Engineer: A histidine from a metal-binding motif marks one edge of this site on the target, the endoribonuclease YbeY from Anaplasmataceae.

The target sequence is: MIEVNIHTRGWYKLVGKPKTSAKRVIRFCLSELDITKYDPKVFVVLANDALLLELNSQYRGIHKATNVLSFSYEKLSPGCCLGEIYLSMERIAEESLEMDVAVRSHFFHMLIHGMLHILGYDHEEPEEAITMQALEVGLLAKLGIRNPYVPRET

The starting minibinder, 64 residues long, is: MKKLDYKKVKELIEGSPGPLAELVVLLFDYLMEARKAGDEEEIKQVKELFEILKKNSKFKVKGS

How do they meet?

Analyst: Every structure and outcome here is a computed prediction, not a laboratory measurement. The binder's second and third helices lie against a target helix carrying Glu54, Gln58 and Tyr59. A short binder strand pairs with target Ser70 and Ser72, and the tail reaches that histidine, His117. Each mutant is made from the best design so far, the incumbent, and compared with it.

Engineer: Does changing Arg35 to Lys and Phe50 to Tyr reduce the binder's predicted affinity?

Analyst: Yes, it reduces it, so the starting design stays. On the second helix, Arg35 forms a salt bridge with target Glu54, which the shorter lysine hardly reaches. On the third, either ring at position 50 rests against target Gln58. The lost bridge may matter, but the changes are not separated.

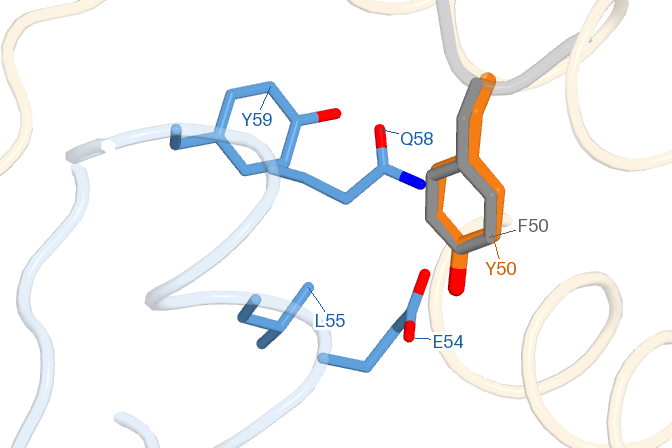
Phe50 to Tyr near target Glu54, Gln58 and Tyr59, with the old side chain gray, the new one orange and target residues blue. In every panel, a dashed line is a polar contact in that particular model; the description keeps to bonds found in a majority of the models.

Engineer: Is Glu51 to Gln favourable or unfavourable for binding?

Analyst: Favourable in the prediction, and it becomes the incumbent. The glutamate, on the third helix, only grazes target Gln58, whereas glutamine hydrogen-bonds to both its side chain and its backbone. An amide can donate hydrogen bonds where a carboxylate cannot, which probably explains the gain.

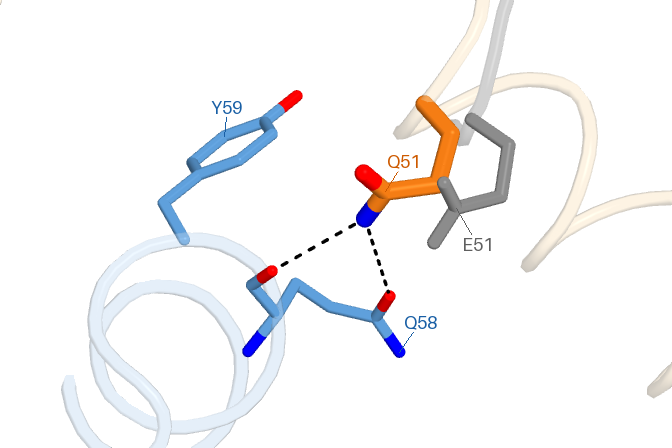
Glu51 to Gln beside target Gln58 and Tyr59.

Engineer: Is Pro19 to Trp deleterious to binding?

Analyst: Yes, it is predicted to be deleterious, and proline stays. Both residues lean on target Phe43 from the loop before the second helix, so the large indole finds no new partner. Meanwhile, binder Val25 loses target His7. Proline's rigidity may help position the helix.

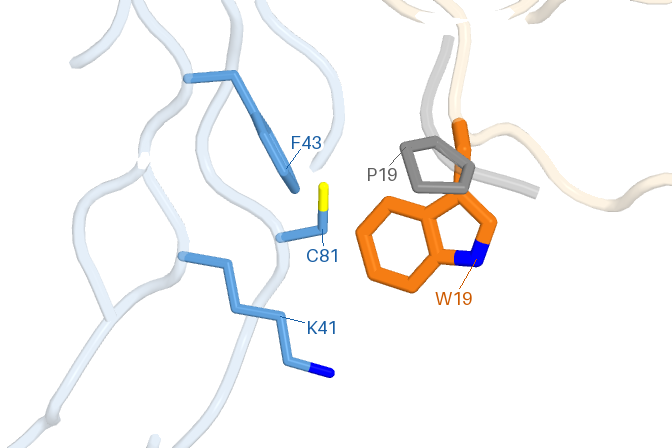
Pro19 to Trp near target Lys41, Phe43 and Cys81.

Engineer: After Val61 to His, does the binder attach better?

Analyst: No, it is expected to attach less well, so valine remains. From the binder's strand, valine contacts target Arg60 and Phe71. Histidine keeps both and adds packing and a hydrogen bond at target Tyr59. Other contacts appear elsewhere, though binder Gly63 loses its bond to target His117. The contacts do not readily explain the decline, but a polar ring may suit these aromatic surroundings poorly.

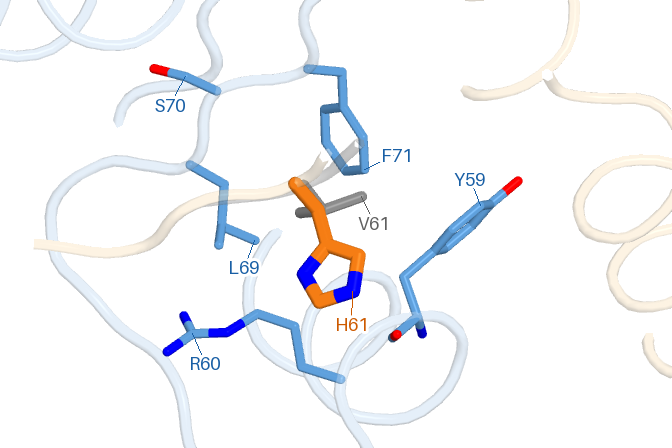
Val61 to His among target Tyr59, Arg60, Leu69 and Phe71.

Engineer: Do Ala21 to Asn and Lys62 to Tyr reduce affinity?

Analyst: No, they raise the predicted affinity, and both carry forward. Early in the second helix, Asn21 keeps alanine's backbone hydrogen bond to target Glu84 and adds a side-chain bond and packing. On the strand, Tyr62 gives up lysine's salt bridge with target Asp122 but still lies against it and His117. It keeps its backbone pairing with target Ser70 and now packs there too. Either change could be responsible.

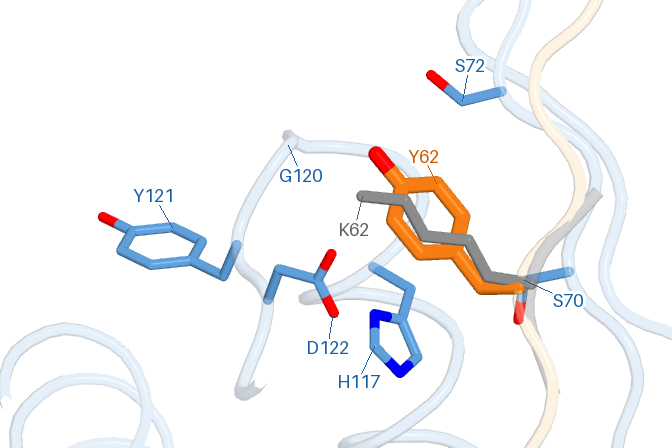
Lys62 to Tyr beside target Ser70, His117 and Asp122.

Engineer: Are Phe50 to Thr and Gly63 to Gln together favourable or unfavourable?

Analyst: Strongly unfavourable for modelled binding, and neither is kept. In the incumbent, Phe50 touches target Glu54 and Gln58 and bonds through its backbone to Tyr59. The small threonine retains only Gln58, and binder Gln51 loses its hydrogen bonds. In the tail, Gln63 gains a bond to target Arg60. Losing the ring plausibly outweighs that, though glycine's flexibility could also matter.

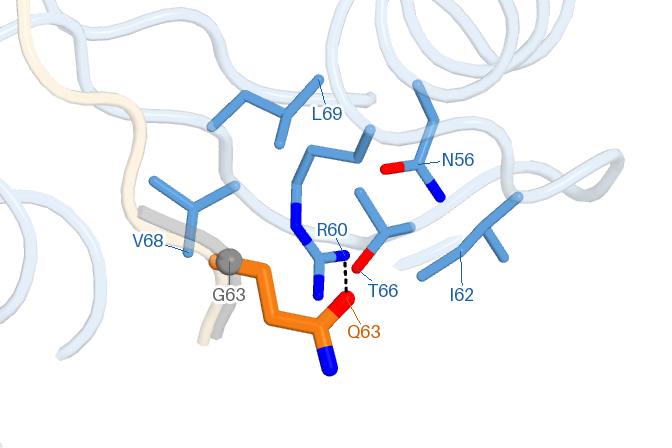
Gly63 to Gln near target Arg60, Thr66 and Val68.

Engineer: Is a mutant with Leu20 to Ala, Phe28 to Tyr, Lys47 to Gln and Gln51 to Arg deleterious?

Analyst: Yes, predicted binding falls sharply, and the incumbent holds. On the second helix, Ala20 loses leucine's packing against target Phe71 and Tyr73, while Tyr28 keeps phenylalanine's partners. On the third, position 47 remains marginal, and Arg51 loses the bonds to target Gln58. Positions 20 and 51 are the likeliest causes, although neither is isolated.

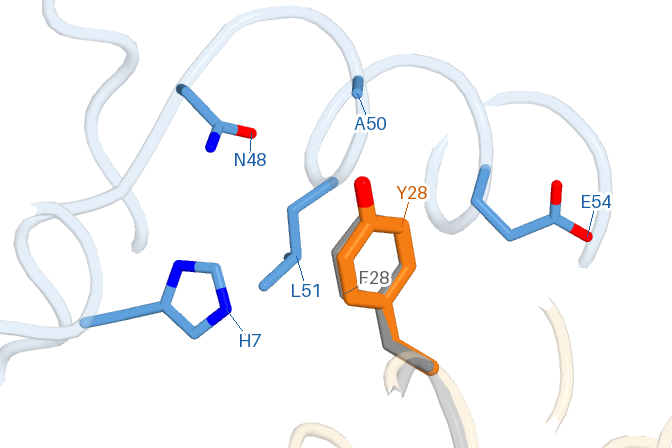
Phe28 to Tyr among target His7, Ala50, Leu51 and Glu54.

Engineer: With Lys47 to Glu and Gln51 to Glu, does the binder attach better?

Analyst: No, it attaches less well in the prediction, so both are dropped. Position 47 loses its faint contact with target Glu54 and Gln58, and position 51 loses its hydrogen bonds to Gln58. That fits the earlier benefit of glutamine. Extra negative charge near target Glu54 may also hurt.

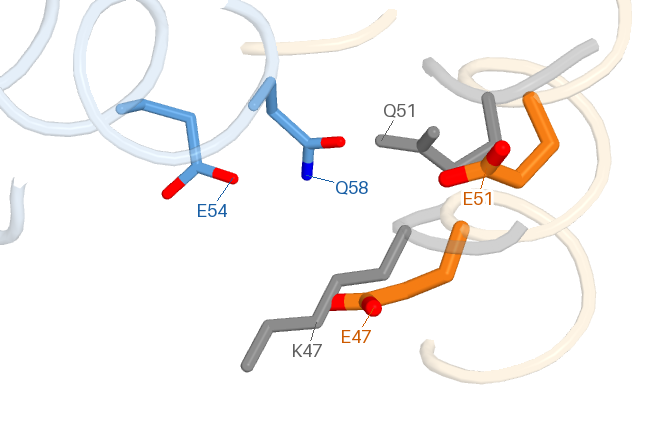
Gln51 to Glu and Lys47 to Glu beside target Glu54 and Gln58.

Engineer: Does Phe28 to Met reduce affinity?

Analyst: Yes, computed affinity drops greatly, and phenylalanine stays. Its ring sits against target His7, Ala50, Leu51 and Glu54. Methionine misses His7, and binder Phe50 and Gln51 each lose a hydrogen bond. A flexible chain may brace this region less well than a flat ring.

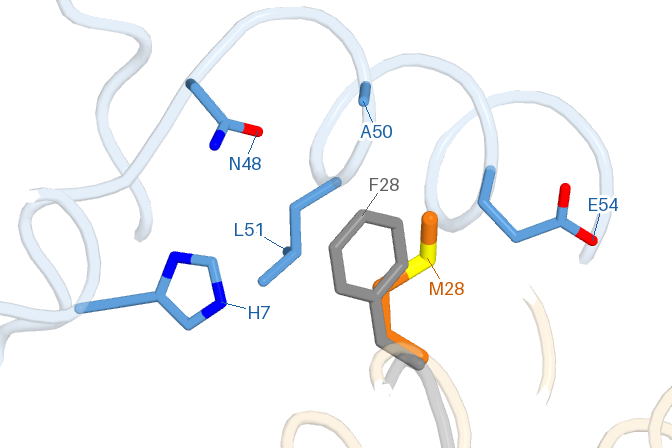
Phe28 to Met near target His7, Ala50, Leu51 and Glu54.

Engineer: Is Phe28 to Trp favourable or unfavourable?

Analyst: Very unfavourable for predicted binding, so the incumbent stands. Tryptophan also keeps target Ala50, Leu51 and Glu54 while losing His7. Since a flexible replacement and a larger aromatic one both fare badly, this patch seems to prefer phenylalanine's particular size and shape.

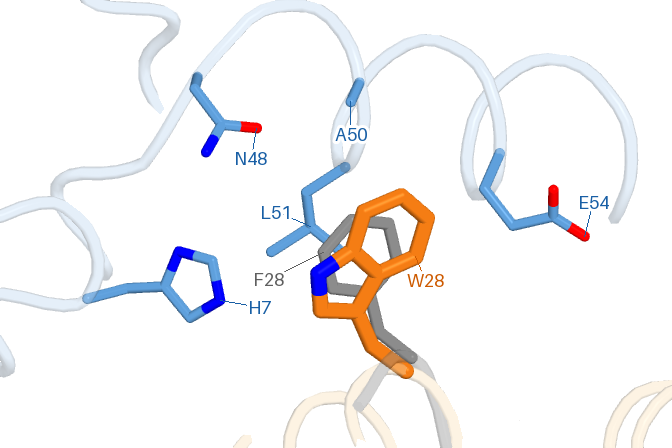
Phe28 to Trp beside target His7, Ala50, Leu51 and Glu54.

Engineer: Is Phe50 to Tyr deleterious on its own?

Analyst: Yes, it is predicted to be severely deleterious, and it is discarded. Tyrosine still touches target Glu54 and Gln58, but packing replaces the hydrogen bond to Tyr59. Binder Gln51 also loses its bond to the backbone of target Gln58. Accommodating the hydroxyl may shift the third helix.

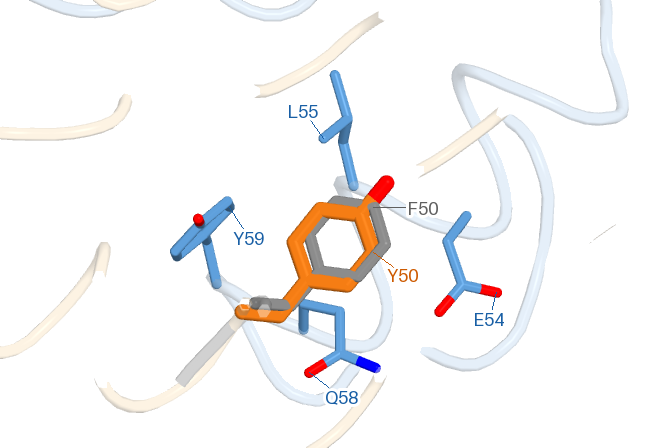
Phe50 to Tyr among target Glu54, Leu55, Gln58 and Tyr59.

Engineer: After Lys54 to Asn and Val61 to Ile, does the binder attach better?

Analyst: No, modelled attachment is far poorer, and neither carries forward. On the binder's third helix, Asn54 touches target Tyr59 as lysine does. Ile61 adds target Tyr59 and Leu69 to valine's partners, yet binder Asn21, Phe50 and Gln51 each lose a hydrogen bond. Those losses may outweigh the extra packing, and either change could cause them.

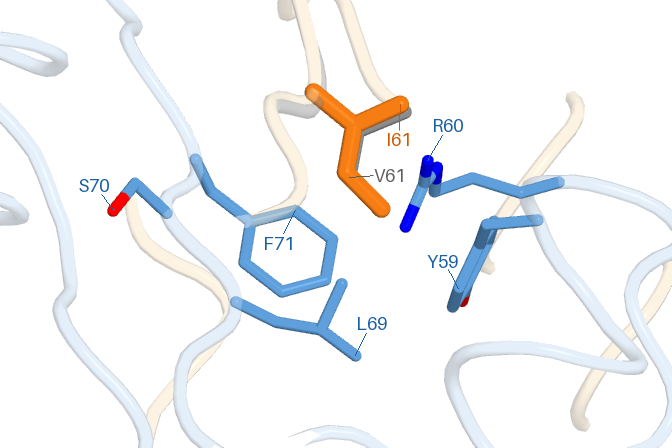
Val61 to Ile near target Tyr59, Arg60, Leu69 and Phe71.

Engineer: Does Val61 to Leu reduce affinity?

Analyst: No, it raises predicted affinity, giving a new incumbent. Leucine keeps target Arg60 and Phe71 and adds Tyr59 and Leu69, without the previous mutant's lost bonds. Binder Asp29 and Lys54 also gain hydrogen bonds. Leucine probably fills this largely hydrophobic patch better than valine, without histidine's polarity. It branches farther from the backbone than isoleucine, which might help, but the second change in that mutant clouds the comparison.

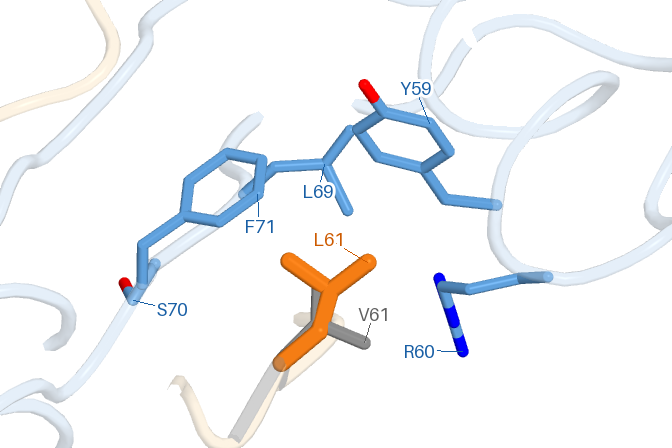
Val61 to Leu among target Tyr59, Arg60, Leu69 and Phe71.

Engineer: Are Lys8 to Arg, Leu20 to Asn, Phe28 to His and Lys47 to Glu favourable or unfavourable together?

Analyst: Unfavourable for computed binding, so none is kept. Position 8, on the first helix, has no lasting target contact either way. Asn20 hydrogen-bonds to target Tyr73 but gives up packing there and on Phe71. His28 loses target His7 and Glu54, and Glu47 only brushes Gln58, where lysine now packs. Reduced packing is a plausible shared cause.

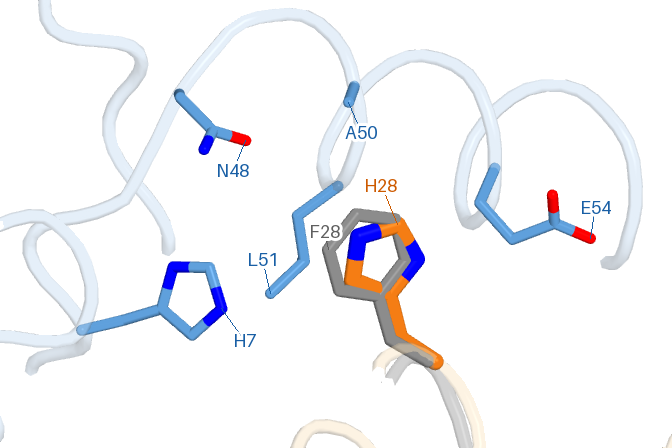
Phe28 to His near target His7, Ala50, Leu51 and Glu54.

Engineer: Is a mutant with Gly18 to Lys, Leu20 to Ile, Leu23 to His and Lys47 to Phe deleterious?

Analyst: No, it is predicted to be advantageous, and it becomes the incumbent. Where the loop glycine has no stable partner, Lys18 lies along target Tyr73 and Cys81 and forms a salt bridge with Glu74. Ile20 preserves leucine's contacts, Phe47 takes over the packing on target Gln58, and position 23 stays off the interface. Lys18 is a tempting explanation, but it is not isolated. Binder Phe28 loses target His7 here, so that contact alone may not explain the ring's value.

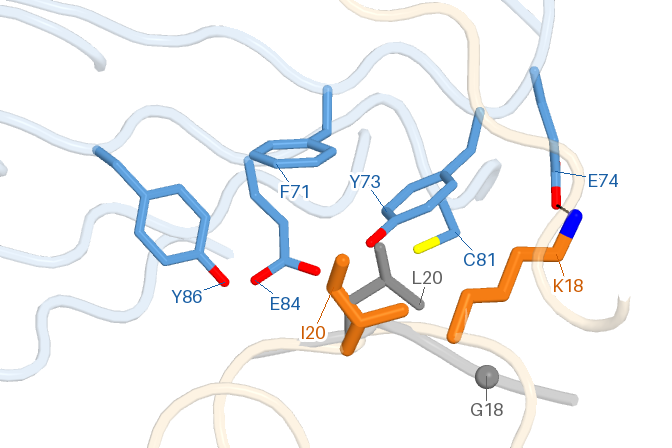
Leu20 to Ile and Gly18 to Lys beside target Phe71, Tyr73, Glu74 and Cys81.

Engineer: After Asn21 to Gln, does the binder attach better?

Analyst: No, it is expected to attach far less well, and asparagine stays. Asn21 touches target Val45 and hydrogen-bonds to Glu84 through both backbone and side chain. The mutant cannot be placed reliably, so its contacts are unknown. The extra methylene may simply be too long for this spot.

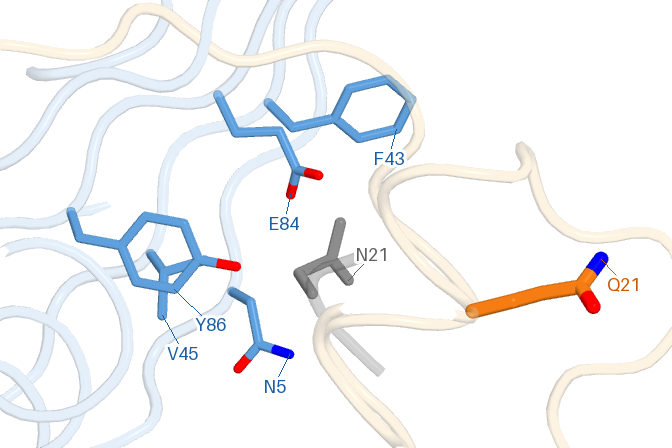
Asn21 to Gln, laid onto the incumbent's pose, near target Phe43, Val45 and Glu84.

Engineer: Do Phe50 to Tyr and Lys60 to Met reduce affinity?

Analyst: Yes, they reduce predicted affinity, and both are dropped. Tyr50 keeps phenylalanine's contacts, and Met60 keeps the strand's backbone pairing with target Ser72. Elsewhere, binder Lys18 and Pro19 lose some packing while Phe28 and Ser64 gain contacts. The local contacts do not explain the result, though every mutant carrying Tyr50 fares worse.

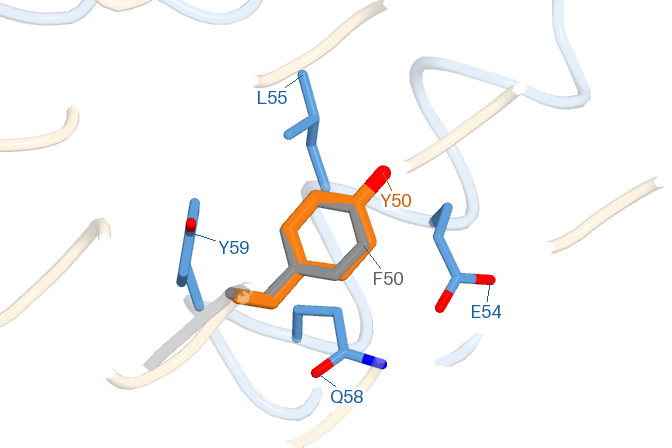
Phe50 to Tyr beside target Glu54, Leu55, Gln58 and Tyr59.

Engineer: Which design is best overall?

Analyst: The current incumbent, which has a confidently modelled interface and is predicted to bind far better than the start. It carries Gly18 to Lys, Leu20 to Ile, Ala21 to Asn, Leu23 to His, Lys47 to Phe, Glu51 to Gln, Val61 to Leu and Lys62 to Tyr.

Its sequence is: MKKLDYKKVKELIEGSPKPINEHVVLLFDYLMEARKAGDEEEIKQVFELFQILKKNSKFKLYGS

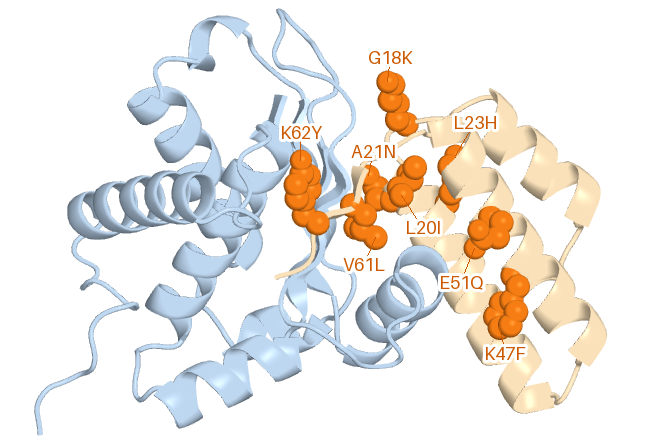
The whole final complex, with the target pale blue, the binder pale orange and side chains that differ from the start as orange spheres.

Engineer: What does this target want from a binder?

Analyst: Along the target helix from Ala50 to Tyr59, the predictions favour phenylalanine at binder positions 28 and 50, with glutamine at 51 to hydrogen-bond to target Gln58. They favour a strand paired with target Ser70 and Ser72, carrying leucine at 61 against target Leu69 and Phe71. Binder position 21 appears to want a short amide for target Glu84, and position 20 a branched hydrophobic side chain for target Phe71 and Tyr73. Binder Lys18, Phe47 and Tyr62 also fit, though each is supported only alongside other changes.

The predictions argue against tryptophan at binder position 19, glutamine at 21, methionine or tryptophan at 28, tyrosine at 50, glutamate at 51 and histidine at 61. Overall, they favour close-fitting side chains that add packing while preserving the surrounding hydrogen bonds.